Student: The target is the exodeoxyribonuclease 7 small subunit from Helicobacter: MQDELFETEKAPPKNAKNAPKKSFEEHVHSLEQAIDRLNDPNLSLKDGMDLYKTAMQELFLAQKLLENAYLEYEKLQTTDKKA

The starting nanobody is: QVQLVESGGGSVQAGGSLRLSCAASGNTRGIKIYGWFRQAPGKEREGVAALDTGNGKTYYADSVKGRFTVSLDNAKNTVYLQMNSLKPEDTALYYCAADRYSFPGLWDDDEAYNYWGQGTQVTVSA

Folding the sequences together gives this model.
């Protein structure tokens, strides 16, 4: 019996939220790339505005993933109540 | 935490109408945006309509403008999607979604919403 060798999972589907297309780290990486491009002294105003909008969207989506992870962490901690 | 439950789906002939409901419960005062999404078999889920609860602004995909209307009944914490002039290509599983933050440029991005219902089926026959 190989216990959970881990392959897979359990996972009764419940919440209809899809798995994210990008991880938190991938969003942060995209944000860092946008910030690096915003530091280019040859950047046009239009390209800078487009980069800024992209950076703000990546930041918002990264925060969403962190918020969701924090909520799941709290569920695990409250299952073993202390009172 | 917020729970969302959709209802109102069903089968209808092309040209017909349906009204979907999404009842929100739990800590609903914190919701700043509601969204409707749909997914047809074999396709990616797409945003259909959304409503910002703070300023009442609504958003629609081009494919449904003029035919679908999203609205909110605050007293019942229920958001509606009125679907008129239905077409076979509107056939899909429709989901209600909500979030505590509204980012206008992402109203149709399902990653921007943390709360989801389980969906209600709409089938439109030719």
């Amino acid at each position: 019996m190989q216990d959970e060798l881990f392959e897979t999972e359990k996972a009764p589907p419940k919440n209809a939220k899809n798995a994210p297309k990008k991880s938190f780290e991938e969003h942060v990486h995209s944000l860092e790339q946008a910030i690096d491009r915003l530091n280019d002294p040859n950047l046009s105003l239009k390209d800078g505005m487009d980069l800024y909008k992209t950076a703000m969207q990546e930041l918002f989506l990264a925060q969403k993933l962190l918020e969701n992870a924090y909520l799941e962490y709290e569920k695990l901690q409250t299952t073993d109540k202390k009172a | 935490q917020v729970q969302l439950v959709e209802s109102g789906g069903g089968s209808v002939q092309a040209g017909g109408s349906l009204r979907l409901s999404c009842a929100a419960s739990g800590n609903t005062r914190g919701i700043k945006i509601y969204g409707w999404f749909r997914q047809a078999p074999g396709k990616e889920r797409e945003g259909v309509a959304a409503l910002d609860t703070g300023n009442g602004k609504t958003y629609y995909a081009d494919s449904v403008k003029g035919r679908f209307t999203v609205s909110l009944d605050n007293a019942k914490n229920t958001v509606y999607l009125q679907m008129n002039s239905l077409k076979p290509e509107d056939t899909a599983l429709y989901y209600c979604a909500a979030d505590r933050y509204s980012f206008p440029g992402l109203w149709d991005d399902d990653e921007a919403y943390n709360y989801w219902g389980q969906g209600t089926q709409v089938t439109v026959s030719a």

Tutor: All structures and binding effects here come from computation rather than measurement.

Student: Numbering each chain sequentially, what happens with Tyr101Ser, Gly105Lys, Leu106Asn and Asp110Tyr in the nanobody's CDR3 loop?

Tutor: That mutant is predicted to bind more weakly, and has no reliable placement. In the starting design, Tyr101 rests against target Phe60, Gly105 grazes target Gln57, Leu106 lies across target Gln57, Phe60 and Leu61, and Asp110 hydrogen-bonds to target Asn18. Losing hydrophobic cover on that helix may hurt, but four edits share the blame.

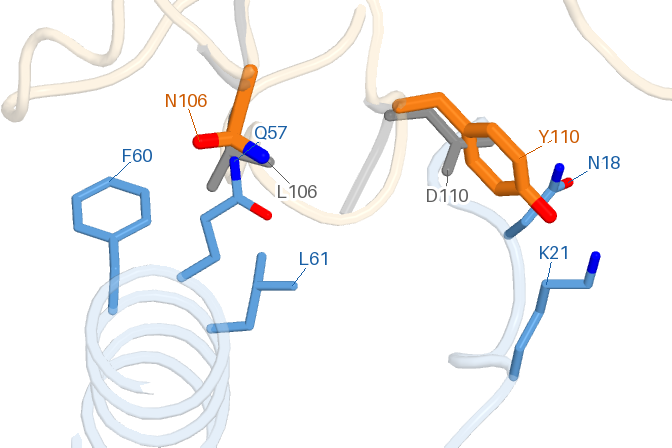
Leu106Asn and Asp110Tyr are overlaid on the earlier pose near target Asn18, Gln57, Phe60 and Leu61, with old side chains gray, new ones orange and target residues blue. In every panel, a dashed line is a polar contact in that particular model; the text counts only contacts that most of the models share.

Student: What about Asp110Tyr with Ala112Gln?

Tutor: It comes out behind in the prediction, with no dependable pose. Tyrosine replaces the small acid that bonds to target Asn18, while glutamine enlarges a residue just brushing target Phe60, Leu61 and Lys64. Either could cause crowding.

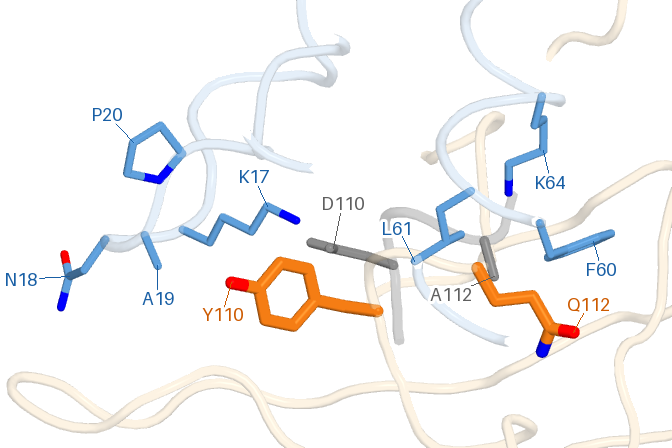
Asp110Tyr and Ala112Gln are shown with target Asn18, Phe60, Leu61 and Lys64.

Student: And Glu111Ser with Tyr113Gly?

Tutor: By the score it is inferior, and its position is uncertain. Glu111 lies against target Pro20 and hydrogen-bonds to the backbone of target Lys21, while the backbone of Tyr113 bonds to target Lys17. Serine has less reach and glycine adds flexibility, so the hold on this target loop may loosen.

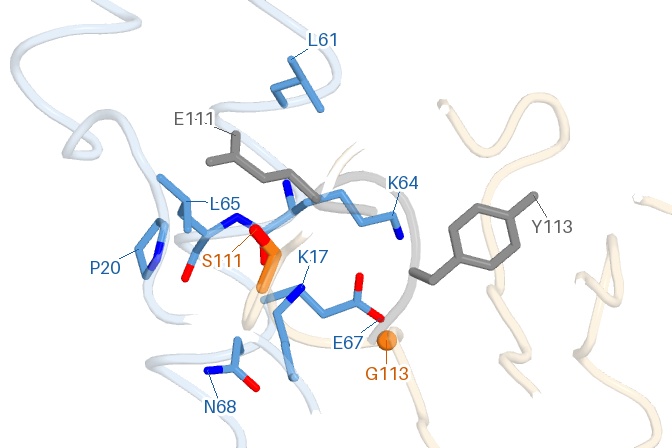
Glu111Ser and Tyr113Gly are superimposed on the earlier pose near target Lys17 and Pro20.

Student: How does Phe103Met with Asp110Glu fare?

Tutor: It is predicted to bind more tightly and becomes the current lead. Phe103 covered target Met56, Gln57 and Phe60, whereas methionine keeps only Phe60. Glu110 retains the hydrogen bond to target Asn18 and also nestles against it, plausibly through its extra length. Nanobody Asn114 gains contact with target Asn68, though framework Arg45 and Gln118 lose bonds to target Asn18 and Lys14. Neither edit can be credited alone.

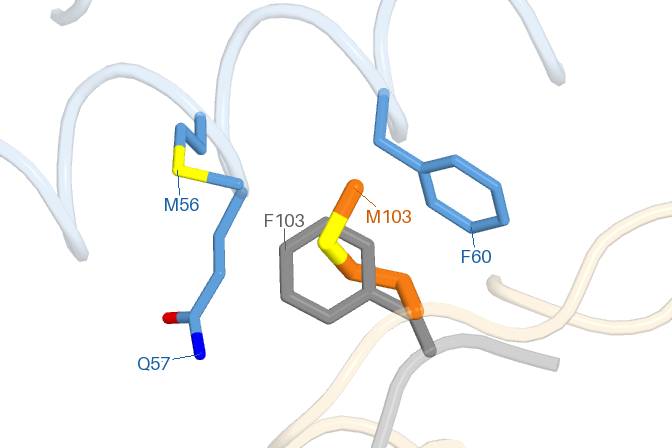
Phe103Met is shown beside target Met56, Gln57 and Phe60.

Student: On that background, what do Asp99Asn and Leu106Gln do?

Tutor: The mutant is far less likely to bind, by the model, which cannot settle on a pose. Asp99 forms a salt bridge with target Lys64, although it also sits near the like-charged target Glu67. Asparagine removes both attraction and repulsion, and glutamine puts a polar group where Leu106 meets target Phe60 and Leu61. Losing the bridge, the hydrophobic contact or both could explain it.

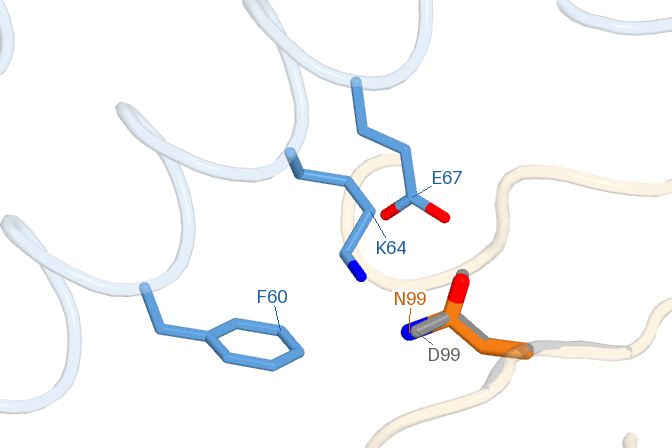
Asp99Asn is overlaid on the earlier pose near target Phe60, Lys64 and Glu67.

Student: What about Arg100Lys, Met103Ile, Leu106Tyr and Glu110His?

Tutor: That comes out far behind in the prediction, without a credible placement. Arg100 only skims target Glu67 in the current lead. The other edits put a branched residue by target Phe60, a large ring in leucine's place on the helix, and histidine where an acid bonds to target Asn18. Shape may matter as well as hydrophobicity.

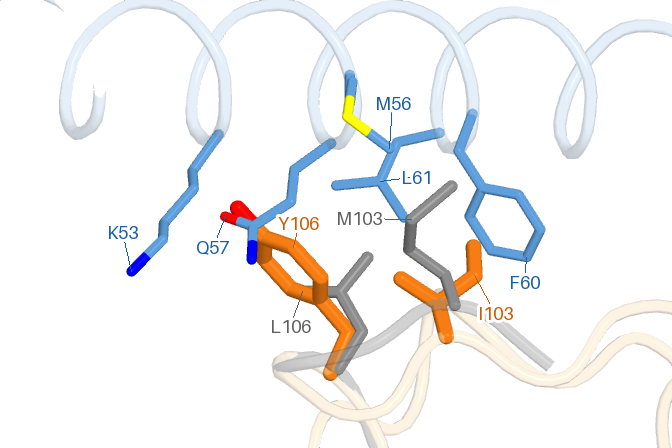
Leu106Tyr and Met103Ile are laid over the earlier pose by target Met56, Gln57, Phe60 and Leu61.

Student: And Tyr101His with Met103Phe?

Tutor: Much weaker binding is predicted, and no pose is trustworthy. Both replaced residues touch target Phe60. Phenylalanine sat at 103 in the starting design, so it can fit there; the trouble may lie with histidine or the combination.

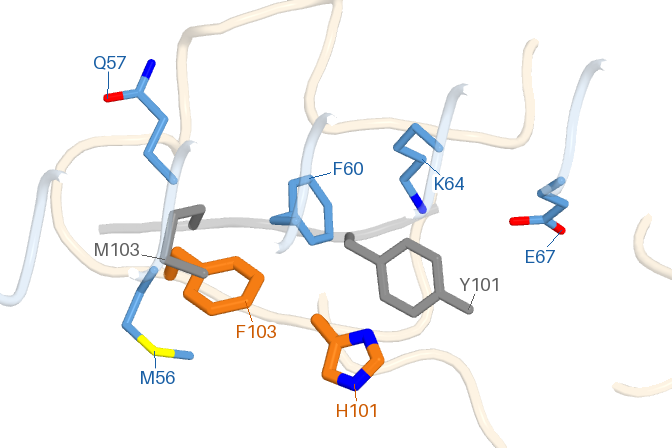
Met103Phe and Tyr101His are shown with target Met56, Gln57, Phe60 and Lys64.

Student: What do Arg100Asn and Tyr113Thr give?

Tutor: A mutant far inferior by the score, with no firm placement. Asparagine removes a positive charge near target Glu67. Threonine could still make the backbone bond to target Lys17, but its branching might reshape CDR3. The contacts alone don't explain so large a drop.

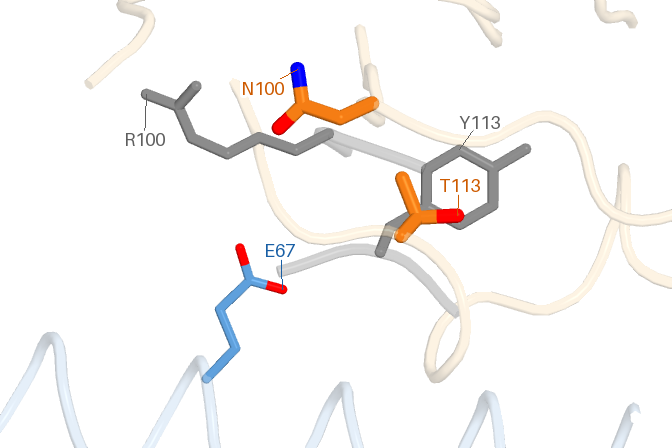
Tyr113Thr and Arg100Asn are shown with target Glu67.

Student: How about Tyr101Ile with Tyr113Phe?

Tutor: It is less likely to bind, by the model. Ile101 still meets target Phe60, but Phe113 loses the bond to target Lys17 and the nanobody moves. Framework Arg45 and Tyr95 let go of target Ala16, and Glu110 loses its bond to target Asn18. A weaker hold on the target loop is the likely cost.

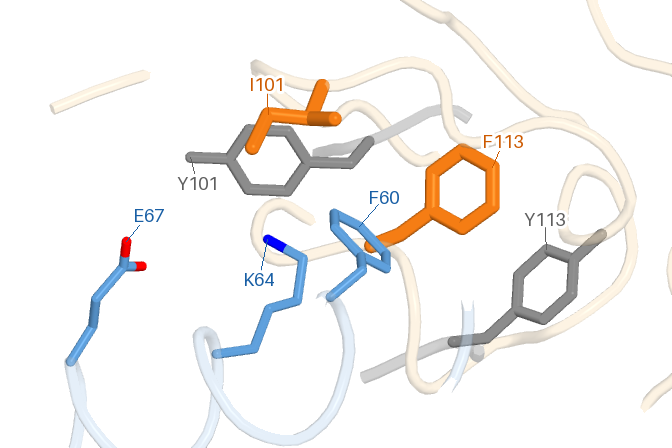
Tyr101Ile and Tyr113Phe are shown with target Phe60, Lys64 and Glu67.

Student: What happens with Tyr101His, Gly105Glu, Glu111Ser and Tyr115Asp?

Tutor: The prediction puts it behind the current lead. His101 keeps target Phe60 and adds a hydrogen bond to target Lys64, so histidine can fit there, and Glu105 merely grazes target Gln57. But Ser111 gives up target Pro20 and the Lys21 backbone bond, and Asp115 leaves target Leu71. The Ala16 contacts and Asn18 bond on the target loop also go, which seems to outweigh a new salt bridge from Glu110 to target Lys21.

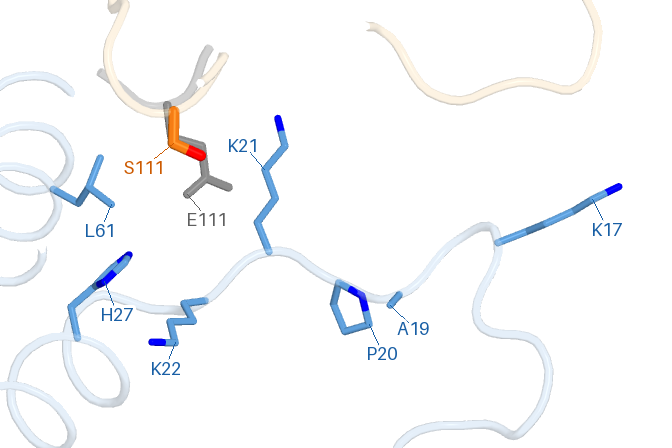
Glu111Ser is shown near target Pro20, Lys21 and Leu61.

Student: And Leu106Glu with Asn114Arg?

Tutor: It is predicted to bind far more weakly, with no convincing pose. Glutamate brings a charge to the hydrophobic patch at target Phe60 and Leu61. Asn114 fits against target Lys64 and Asn68 and bonds to target Glu67; arginine might be too long there, or repelled by the lysine.

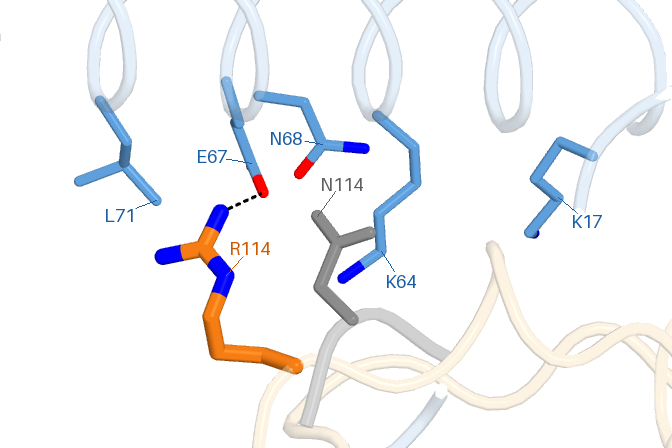
Asn114Arg is shown among target Lys64, Glu67, Asn68 and Leu71.

Student: What about Tyr113Ile with Tyr115Phe?

Tutor: This mutant is inferior by the score. Ile113 loses the bond to target Lys17, Phe115 loses touch with target Leu71, and the nanobody sits differently. The contacts with target Ala16 and the bond to target Asn18 vanish, as in the Tyr113Phe mutant, which suggests that position 113 helps align the loop contacts.

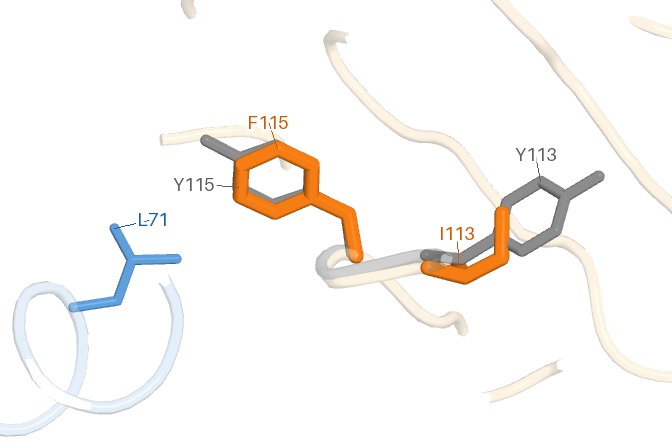
Tyr115Phe and Tyr113Ile are shown near target Leu71, with the old binder laid onto the new pose.

Student: How do Met103Leu and Gly105Lys fare?

Tutor: By the model, binding is much less likely, and the placement is unresolved. Leucine keeps hydrophobic character beside target Phe60 but is branched. Lysine replaces a glycine close to target Gln57, and might crowd the helix or strain CDR3.

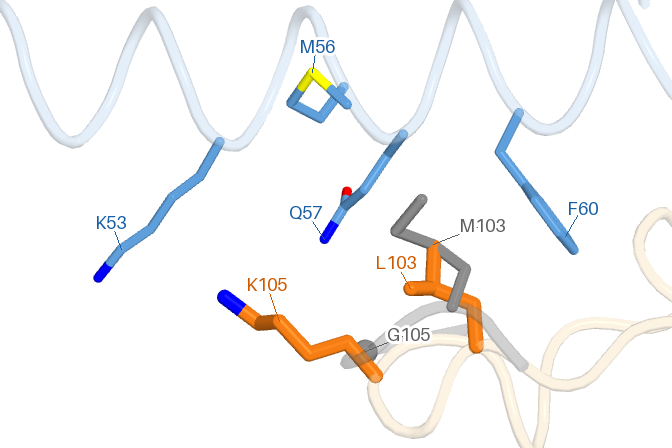
Met103Leu and Gly105Lys are shown by target Lys53, Met56, Gln57 and Phe60.

Student: And Tyr101Val, Pro104Glu, Leu106Asp and Ala112Leu?

Tutor: They leave the mutant far behind in the prediction, with no reliable pose. Valine shrinks a contact with target Phe60, and glutamate replaces a rigid proline whose backbone bonds to target Gln57. Aspartate brings charge to the hydrophobic patch, and leucine adds bulk by target Leu61. Any of these might disrupt the fit.

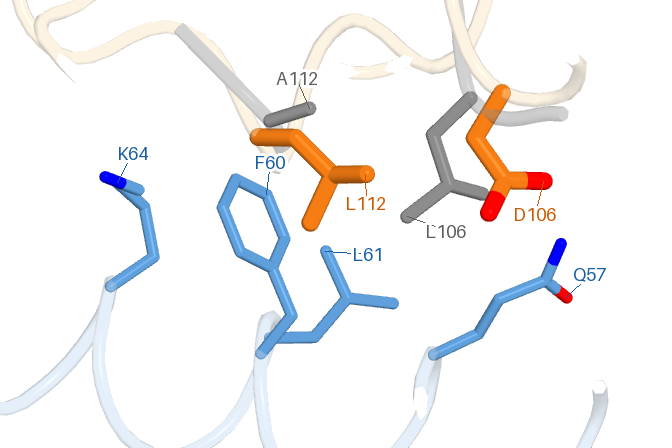
Leu106Asp and Ala112Leu are overlaid on the earlier pose near target Gln57, Phe60, Leu61 and Lys64.

Student: What do Tyr101Gln and Tyr115Phe do?

Tutor: The mutant is superior by the score and becomes the current lead. Gln101 still lies against target Phe60, so that contact needs no ring. Phe115 keeps target Leu71 this time, hinting that its earlier loss reflected the accompanying Tyr113Ile. Framework Glu44 gains a salt bridge with target Lys21, and Met103 reaches target Gln57. These indirect gains may account for the improvement.

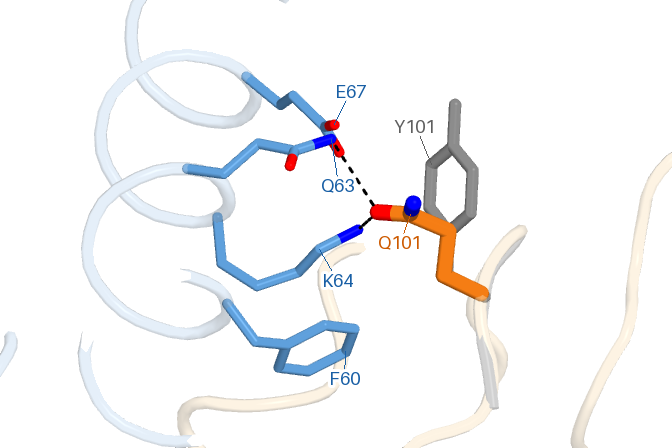
Tyr101Gln is shown beside target Phe60, Gln63, Lys64 and Glu67.

Student: From there, what about Asp108Asn with Glu111Asp?

Tutor: Weaker binding is predicted. Position 108 makes no lasting contact either way. The shorter Asp111 forms a salt bridge with target Lys21 but loses its backbone bond and the contact with target Pro20. The nanobody is repositioned, losing the Glu44 bridge and both framework contacts with target Ala16, apparently a poor exchange.

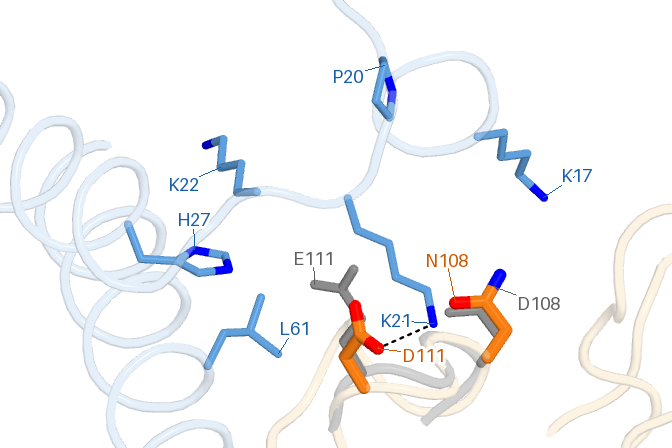
Glu111Asp and Asp108Asn are shown with target Lys17, Pro20 and Lys21.

Student: And Gln101Glu, Ser102Tyr, Glu111Asp and Tyr113Trp?

Tutor: This comes out ahead in the prediction and is now the current lead. Glu101 stays against target Phe60, which Tyr102 lightly brushes where serine made no regular contact. Here Asp111 keeps target Pro20 and the Lys21 backbone bond, so its effect seems to depend on context. Trp113 preserves the bond to target Lys17. Nanobody Glu110 takes over the Lys21 bridge from Glu44, and Gln118 meets target Lys14, while Ala112 loses target Phe60. No single edit is isolated.

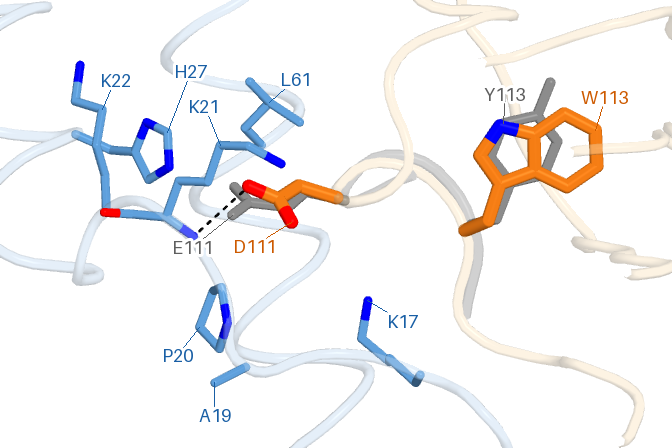
Glu111Asp and Tyr113Trp are shown near target Lys17, Pro20 and Lys21.

Student: What about Glu101Leu, Asp111Ser, Asn114Gly and Phe115Trp?

Tutor: That mutant is predicted to bind much more weakly. Leu101 keeps target Phe60, but Ser111 loses target Pro20 and the Lys21 backbone bond, Gly114 gives up target Asn68 and Leu71, and Trp115 also leaves Leu71. The nanobody moves, shedding its Ala16 contacts and the close fit of Asp99 against target Lys64. Glu110 settles against target Lys21, probably too little to offset losses on both loop and helix.

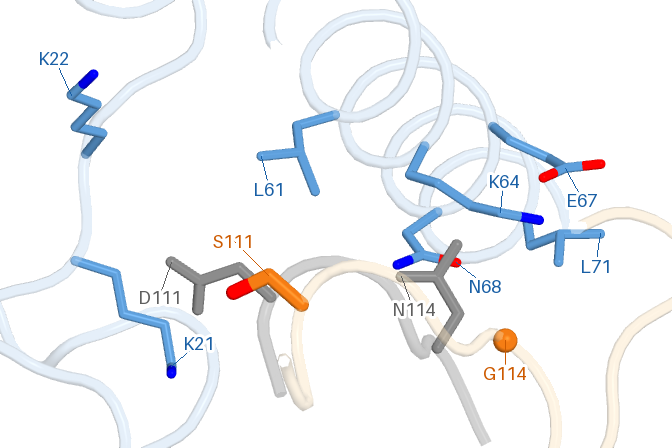
Asp111Ser and Asn114Gly are shown with target Lys21, Lys64, Asn68 and Leu71.

Student: Which design is best overall?

Tutor: The one carrying Tyr101Glu, Ser102Tyr, Phe103Met, Asp110Glu, Glu111Asp, Tyr113Trp and Tyr115Phe. It is far superior to the start by the score, though its predicted interface is only moderately confident. Its sequence is: QVQLVESGGGSVQAGGSLRLSCAASGNTRGIKIYGWFRQAPGKEREGVAALDTGNGKTYYADSVKGRFTVSLDNAKNTVYLQMNSLKPEDTALYYCAADREYMPGLWDDEDAWNFWGQGTQVTVSA

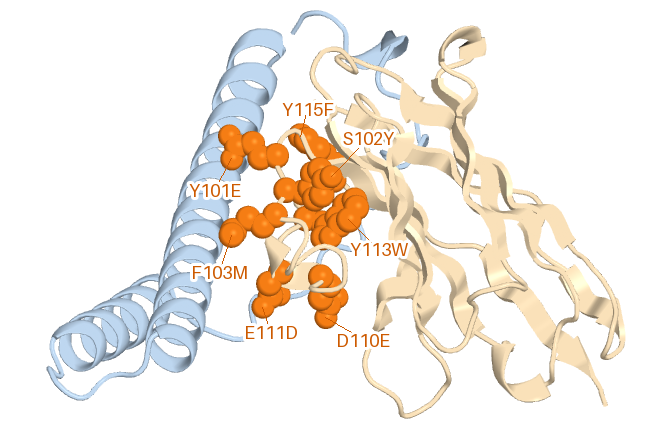
The whole final complex shows the target in pale blue and the binder in pale orange, with side chains that differ from the start as orange spheres.

Student: So what does this target want from a binder?

Tutor: The predictions favor holding its helix and loop together, though every mutant combines edits, so preferences at single positions are inferences.

On the helix, they favor hydrophobic Met103 and Leu106 over the patch around target Phe60, Asp99 paired with target Lys64, and Asn114 and Phe115 by target Leu71. Position 101 is more tolerant, meeting target Phe60 with varied side chains.

On the loop, they favor glutamate at 110 for target Asn18 and Lys21, an acid at 111 for target Pro20 and the Lys21 backbone, and tyrosine or tryptophan at 113, whose backbone bonds to target Lys17. Framework Arg45, Tyr95 and Trp116 hold target Ala16 and its neighbors.

They argue against polar, charged or bulky replacements for Leu106, rings at 110, serine at 111 and small or branched residues at 113. Above all, they favor keeping the framework against target Ala16: every inferior mutant that still has a defined pose loses the Arg45 and Tyr95 contacts there, even when it gains a salt bridge elsewhere.